# Design review: a minibinder against MazG

The target was MazG nucleotide pyrophosphohydrolase from Pseudomonadota.

Target sequence: MNRTEYLLACLAEEAVEVAQRATKAMRFGCDEVQPGQELSNTQRIRQELSDLIAVAEMLEEAGVPVLPLDVDAVDRKKVKVLAFMEYSRKCGALS

Starting binder sequence: GGGSKSSDEIIEEIRQLIAELEASDDPDESFELLMQILAKLDELEASGNISKETINELYQILLKVLQAKQKAAFAAQ

In silico complex, binder last:
């Protein structure tokens, strides 16, 4: 495994950690702190997002141009998410 | 009528549909309007006749309207 492949693996690992913490926030609530832990699910998501960005910065520095973020793509994704929320509400799955 | 619409006419239609979306309180109507807006934005972008900046401005206008409607929907729960 070369350096780039190692950093891509780190990026994938951090993305999984973000997803895992998001599902716990869905099941137990954003403010919930699991027994034996110090951070809420929201705080842990913030931590995992920060770790993900750190790896993205290392990839950029290593010549893999994943940054800066495409701000127009971010806006388009927000529109798409809101559109699917409206559809979910129409279907009765979102209140 | 017949004939092709200019990009400027499509932009104005998008703006009008967004205004209708903003005024709508009916979830079914809102969803149909949103789908029409997105289809017209796709058509406009695919034409290649309109700057990326103009397309992005229309997306920003749409996003603000959708965010306001989402906030109002949560407040009503």
């Amino acid at each position: 495994m070369n350096r780039t492949e190692y950093l891509l693996a780190c990026l994938a690992e951090e993305a999984v950690e973000v997803a895992q913490r998001a599902t716990k926030a869905m099941r137990f609530g954003c403010d919930e702190v699991q027994p034996g832990q110090e951070l809420s699910n929201t705080q842990r998501i913030r931590q995992e997002l920060s770790d993900l960005i750190a790896v993205a910065e290392m990839l950029e520095e290593a010549g893999v141009p994943v940054l800066p973020l495409d701000v127009d793509a971010v806006d388009r994704k927000k529109v798409k998410v809101l559109a699917f929320m409206e559809y979910s509400r129409k279907c009765g799955a979102l209140s | 009528g017949g004939g092709s619409k200019s990009s400027d006419e499509i932009i104005e239609e998008i703006r009008q549909l967004i205004a209708e979306l903003e005024a709508s309180d009916d979830p079914d109507e809102s969803f149909e309007l949103l789908m029409q807006i997105l289809a017209k934005l796709d058509e406009l972008e695919a034409s290649g006749n309109i700057s990326k900046e103009t397309i992005n401005e229309l997306y920003q206008i749409l996003l603000k309207v959708l965010q306001a409607k989402q906030k109002a929907a949560f407040a009503a729960q």

All structures and binding outcomes described here are computed predictions, with no experimental measurement behind them.

## 1. Asp28 to Gly and Tyr59 to Asp

Mutating binder Asp28 to Gly in helix 2 and Tyr59 to Asp in helix 3 was expected to reduce affinity. Asp28 had formed a salt bridge with target Lys90, and Tyr59 had rested against target Arg76 and Val79. The variant could not be placed reliably on the target. Losing either the charge pair or the aromatic packing could explain this. The starting design remained the template, the best design so far and the basis for the next round.

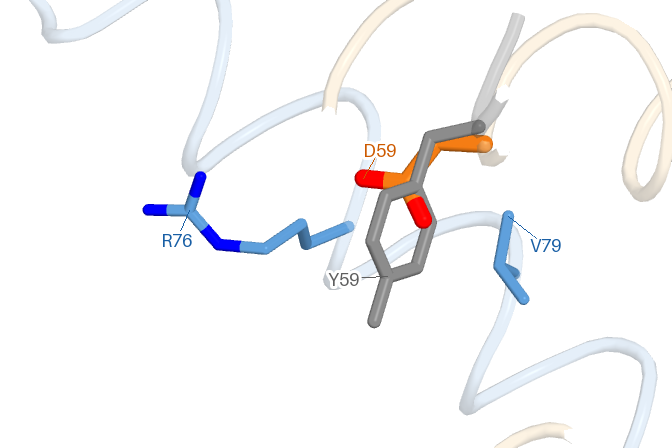
Binder Tyr59 to Asp near target Arg76 and Val79, with the old side chain gray, the new one orange and target residues blue. Throughout, dashed lines are the polar contacts of just the one model drawn; only those that persist from model to model count as bonds in the text.

## 2. Glu45 to Phe and Gln77 to Leu

With Glu45 to Phe in helix 2 and Gln77 to Leu in the terminal loop, the design was less likely to bind, by the model. Glu45 had made a salt bridge with target Arg76, whereas Gln77 had no consistent partner. No dependable binding mode emerged, and the pair was dropped. The lost charge was the likelier cause, though it was not isolated.

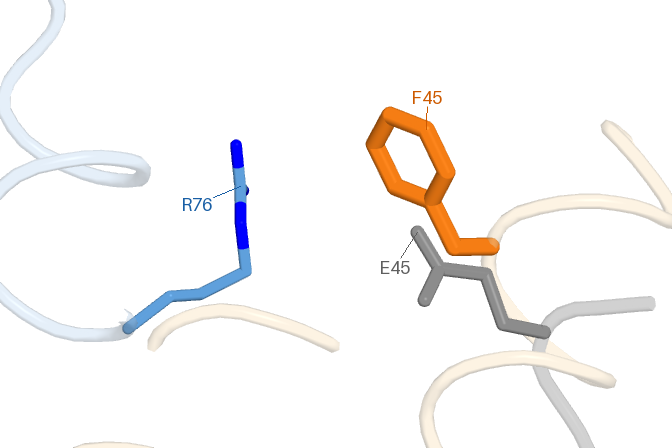
Binder Glu45 to Phe beside target Arg76.

## 3. Lys52 to Arg

Lys52 to Arg, in binder helix 3, was computed to be neutral. The lysine had made no lasting contact, while the arginine formed a salt bridge with target Asp70. Exposed ion pairs often gain little over solvation by water, which may have applied here. The template kept its lysine.

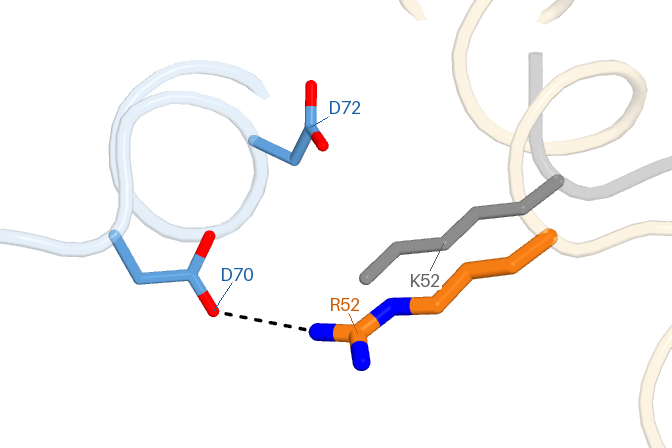
Binder Lys52 to Arg with target Asp70 and Asp72.

## 4. Leu38 to Met

Changing Leu38 to Met in helix 2 was expected to leave affinity about the same. Leucine had grazed target Val79 and Ala83, and methionine settled more fully against Val79. The cost of ordering a more flexible side chain may have offset the closer fit. The mutation was not retained.

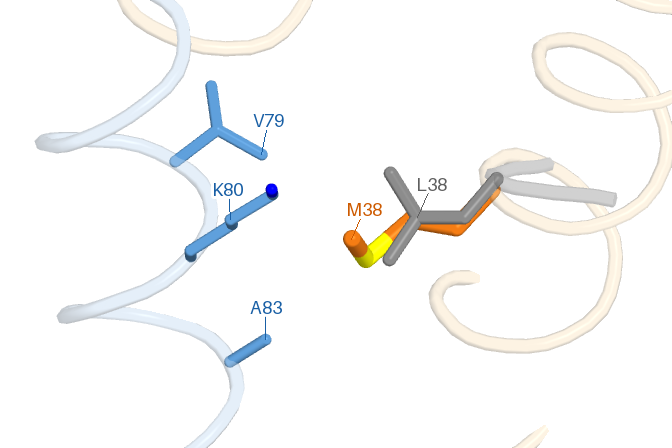
Binder Leu38 to Met near target Val79, Lys80 and Ala83.

## 5. Glu45 to Arg and Leu62 to Phe

The pairing of Glu45 to Arg in helix 2 with Leu62 to Phe in helix 3 was computed to be unfavorable. Glu45 had paired with target Arg76 and Leu62 had leaned on target Val79, but the variant's placement was uncertain. Repulsion between arginines, crowding by the new ring, or both could have been responsible. The template stood.

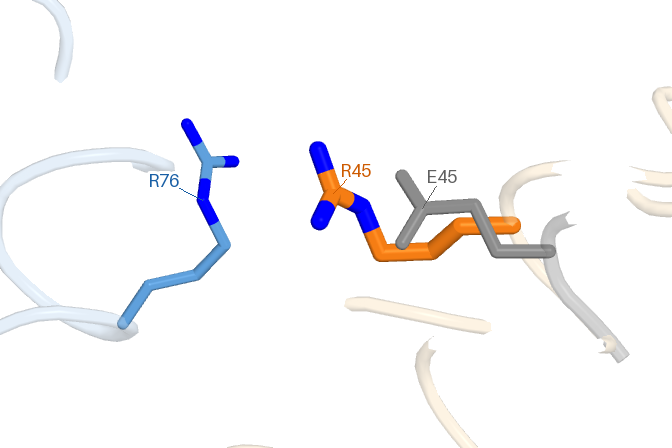
Binder Glu45 to Arg beside target Arg76.

## 6. Glu45 to Asp and Tyr59 to Glu

Glu45 to Asp and Tyr59 to Glu together made the design less likely to bind, by the model. No well-defined complex was predicted. Aspartate kept the negative charge but may have been too short to reach target Arg76. Glutamate replaced the ring that had covered target Arg76 and Val79 with a charge poorly suited to valine. Neither mutation was kept.

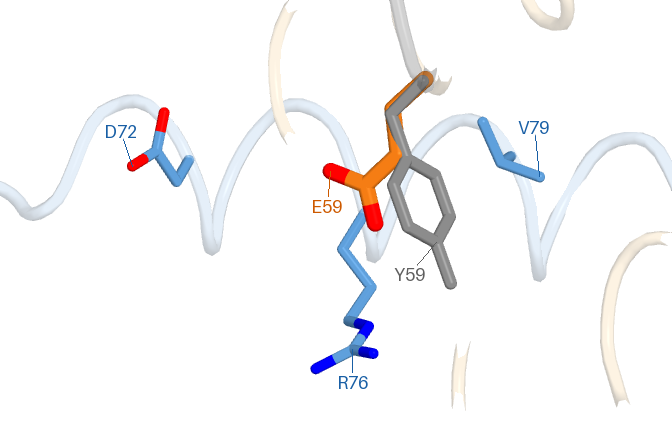
Binder Tyr59 to Glu with target Asp72, Arg76 and Val79.

## 7. Leu66 to Gly and Gln70 to Phe

In binder helix 3, Leu66 to Gly with Gln70 to Phe was expected to reduce affinity. Leu66 had nestled against target Val79 and Leu82, while Gln70 had only brushed target Leu82 and Met85. The variant lacked a reliable orientation and was set aside. Glycine removes hydrophobic surface and tends to destabilize helices, a plausible cause, although the phenylalanine may also have contributed.

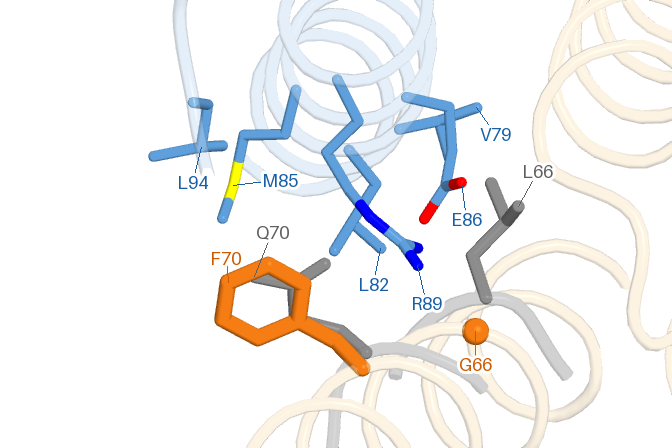
Binder Leu66 to Gly and Gln70 to Phe with target Val79, Leu82, Met85, Glu86, Arg89 and Leu94.

## 8. Leu62 to Tyr and Gln70 to Trp

Introducing Leu62 to Tyr and Gln70 to Trp in helix 3 was computed to be unfavorable. Leu62 had fitted against target Val79, and Gln70 had lain at the edge of target Leu82 and Met85. The larger aromatic side chains may have been hard to accommodate, but the predicted complex was too uncertain to identify a clash. The template was unchanged.

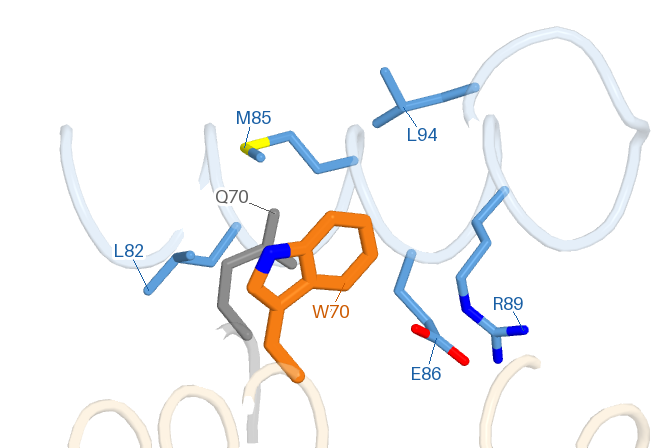
Binder Gln70 to Trp among target Leu82, Met85, Glu86, Arg89 and Leu94.

## 9. Tyr59 to Arg and Ala73 to Leu

By the model, a binder carrying Tyr59 to Arg and Ala73 to Leu, both in helix 3, was less likely to bind. It found no convincing position on the target and was discarded. Ala73 had made no regular contact, so suspicion fell mainly on position 59, where a positive charge replaced a ring lying against target Arg76 and Val79.

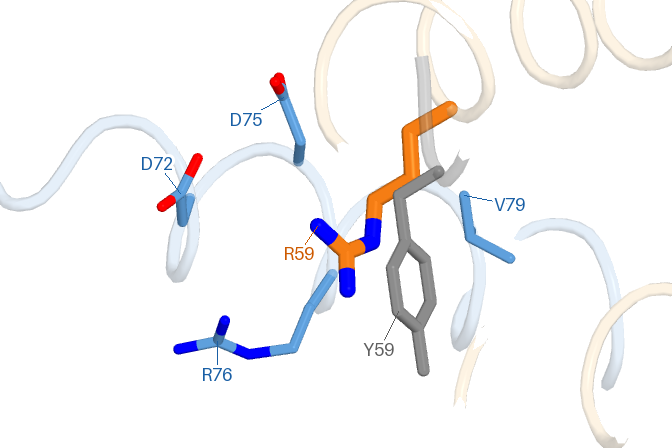
Binder Tyr59 to Arg near target Asp72, Asp75, Arg76 and Val79.

## 10. Glu45 to Tyr and Ala73 to Phe

Combining Glu45 to Tyr with Ala73 to Phe was expected to reduce affinity. Tyrosine could not reproduce the salt bridge to target Arg76, and phenylalanine added bulk where alanine had no stable partner. The new contacts could not be established, but the result resembled the earlier rounds that replaced Glu45. The starting design stayed as the template.

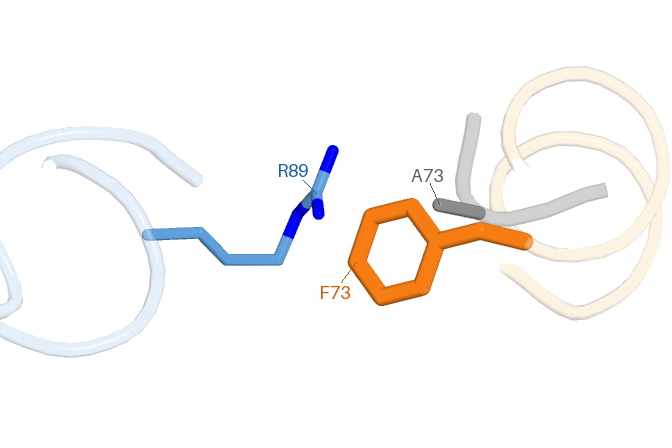
Binder Ala73 to Phe beside target Arg89.

## 11. Pro27 to Arg

Pro27 to Arg, near the beginning of helix 2, made the design far more likely to bind, by the model. Proline had made no persistent contact, and arginine only skimmed target Glu86 and Arg89. Such light contacts did not explain so large a change. Removing proline may have improved the local helix geometry, or arginine may have been attracted to Glu86. This variant became the template.

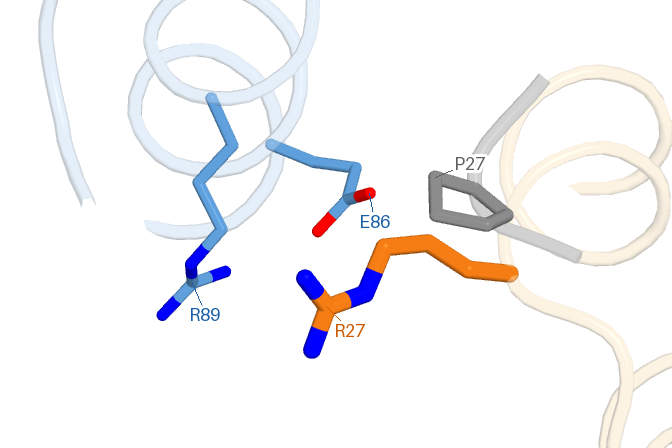
Binder Pro27 to Arg with target Glu86 and Arg89.

## 12. Gln70 to Asp and Ala73 to Thr

On the new template, Gln70 to Asp with Ala73 to Thr was computed to be neutral. Where glutamine had made glancing contact with target Leu82 and Met85, binder Asp70 lay against Leu82 and formed a salt bridge with target Arg89. Thr73 also just reached Arg89. The cost of desolvating aspartate, or the modest helix propensity of both new residues, may have cancelled any gain. The pair was not adopted.

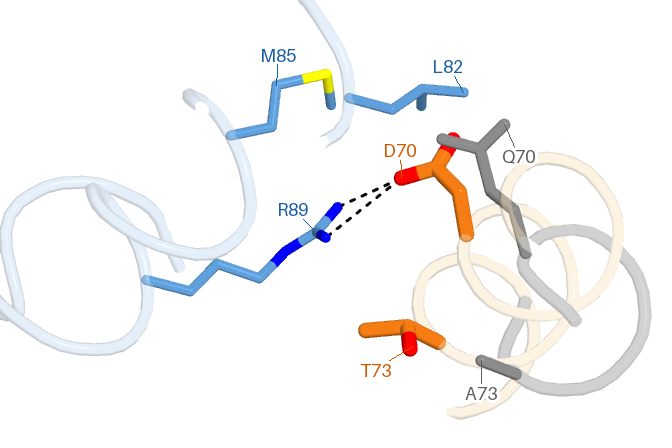
Binder Gln70 to Asp and Ala73 to Thr near target Leu82, Met85 and Arg89.

## 13. Leu38 to Tyr and Gln70 to Ala

Leu38 to Tyr in helix 2, together with Gln70 to Ala in helix 3, was expected to reduce affinity greatly. Both original residues had made only light contacts, Leu38 with target Val79 and Ala83, and Gln70 with target Leu82 and Met85. The variant gave no trustworthy complex and was dropped. A rigid ring may have overfilled a space that tolerated methionine, though an effect of the alanine could not be excluded.

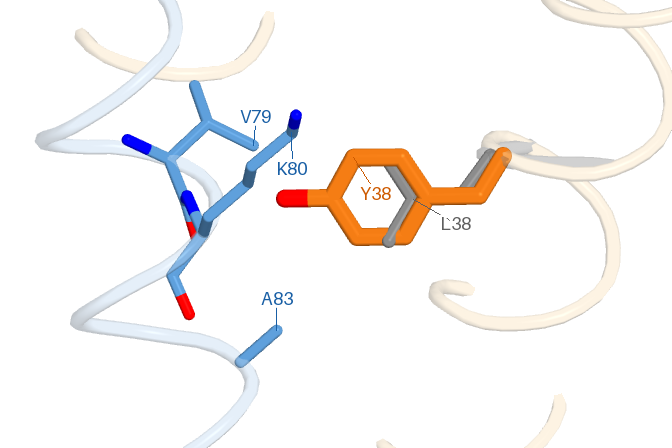
Binder Leu38 to Tyr, laid onto the earlier design's pose, with target Val79, Lys80 and Ala83.

## 14. Glu45 to Gln

The single mutation Glu45 to Gln was computed to be unfavorable. The salt bridge with target Arg76 disappeared, and glutamine held no regular contact in its place. Binder Arg27 gained packing against target Arg89, without making up the difference. Because glutamine is close to glutamate in size, this was the clearest evidence that the negative charge mattered. The template kept Glu45.

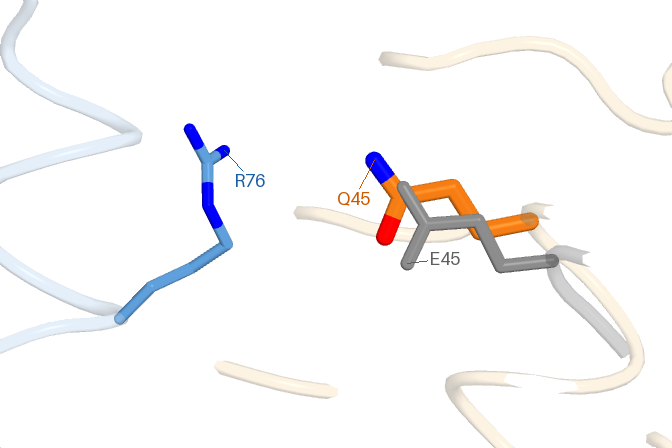
Binder Glu45 to Gln beside target Arg76.

## 15. Phe31 to Val and Gln70 to Asp

Mutating Phe31 to Val in helix 2 and Gln70 to Asp in helix 3 was expected to enhance affinity. Valine preserved the packing against target Glu86, Tyr87 and Lys90, while binder Asp70 again met target Leu82 and formed a salt bridge with Arg89. Elsewhere, binder Arg27 settled against target Arg89 and Lys90, and binder Ala73 against Arg89.

The smaller valine may have let this end of the binder sit closer. It was never tested alone, however, and the aspartate had appeared before only alongside Thr73, so the credit could not be divided. Both mutations entered the template.

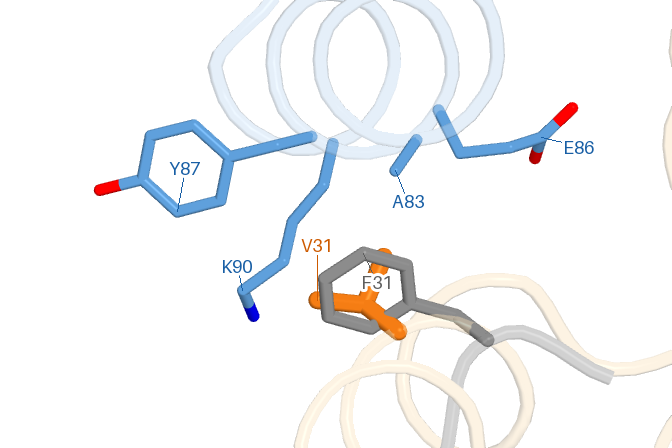
Binder Phe31 to Val with target Ala83, Glu86, Tyr87 and Lys90.

## 16. Leu34 to Ile and Met35 to Phe

With Leu34 to Ile and Met35 to Phe, neighbors in helix 2, the design was more likely to bind, by the model. Isoleucine retained leucine's contacts with target Ala83 and Glu86. Methionine had scarcely reached target Tyr87, whereas phenylalanine lay against target Ala83, Phe84 and Tyr87.

Fuller coverage of this largely aromatic patch was a reasonable explanation, though the mutations were not separated. Binder Asp70 also came close to target Glu86, a potentially repulsive pairing. Both mutations were carried forward.

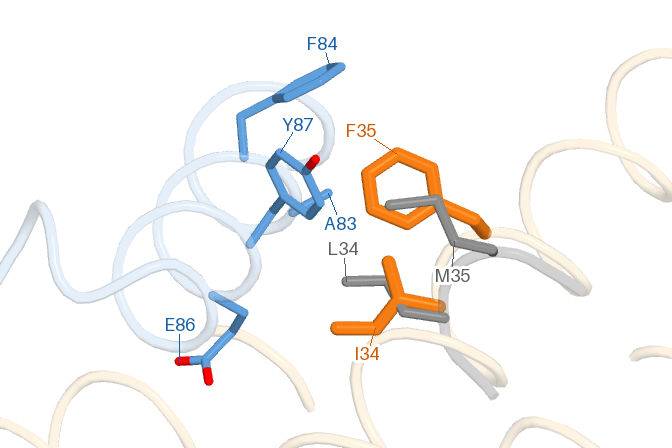
Binder Leu34 to Ile and Met35 to Phe with target Ala83, Phe84, Glu86 and Tyr87.

## 17. Ala39 to Gly and Lys52 to Ser

Ala39 to Gly in helix 2 and Lys52 to Ser in helix 3 left the design about as likely to bind, by the model. Neither position engaged the target consistently before or after, which probably explained the tolerance. The template stayed as it was.

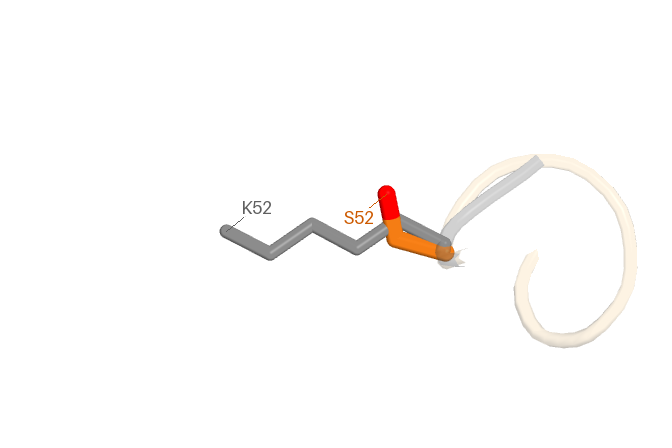
Binder Lys52 to Ser, with no target residue close enough to be drawn.

## 18. Ala73 to Thr

On its own, Ala73 to Thr in helix 3 was computed to make essentially no difference. Alanine already rested against target Arg89, and threonine did the same, its extra methyl and hydroxyl groups apparently adding nothing useful. Alanine was retained.

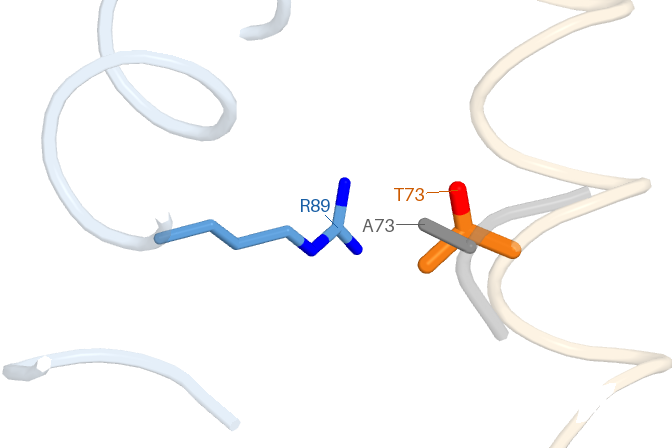
Binder Ala73 to Thr beside target Arg89.

## The best design

The template from round 16 was the best overall, and was far more likely to bind than the starting design, by the model. It carried Pro27 to Arg, Phe31 to Val, Leu34 to Ile, Met35 to Phe and Gln70 to Asp, and its interface was predicted with confidence.

Final binder sequence: GGGSKSSDEIIEEIRQLIAELEASDDRDESVELIFQILAKLDELEASGNISKETINELYQILLKVLQAKDKAAFAAQ

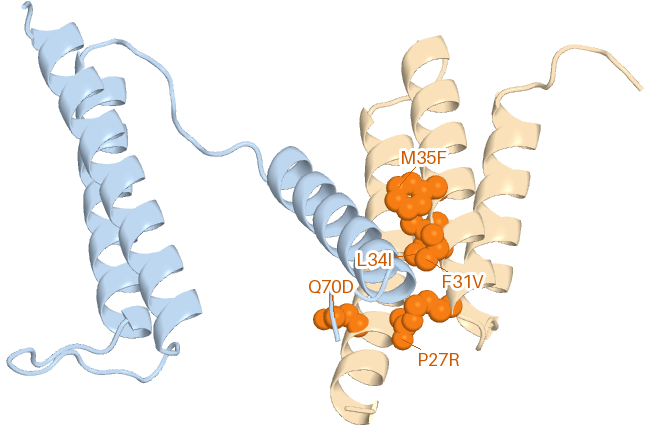
The whole final complex, with the target pale blue, the binder pale orange and side chains that differ from the start as orange spheres.

## What this target wants from a binder

The predictions favored binder helices 2 and 3 lying along the target helix from Asp72 to Lys90, with a hydrophobic center. Binder Tyr59, Leu62, Leu63 and Leu66 gathered around target Val79, and Leu38 rested against target Lys80. Further along, the branched Val31 and Ile34 and the aromatic Phe35 together covered target Ala83, Phe84, Glu86 and Tyr87.

Polar side chains flanked this center. At one end, the predictions favored binder Glu45 opposite target Arg76. Nearby, binder Asn56 hydrogen-bonded to target Asp72 and Arg76, and binder Gln60 to target Asp75, though neither was varied. At the other end, binder Arg27 brought the largest predicted gain and ultimately paired with target Glu86, despite lying near the like charge of Arg89. Binder Asp28 and Asp70 formed salt bridges with target Lys90 and Arg89, respectively, and binder Gln77 hydrogen-bonded to the backbone of target Ser95. Alanine or threonine suited binder position 73.

The predictions argued against neutralizing binder Glu45. Less directly, since the evidence came from paired mutations, they disfavored a charge at position 59, glycine at 66 and aromatic bulk at 38 or 62. An added contact, such as the salt bridge from binder position 52, was not by itself enough to enhance predicted affinity.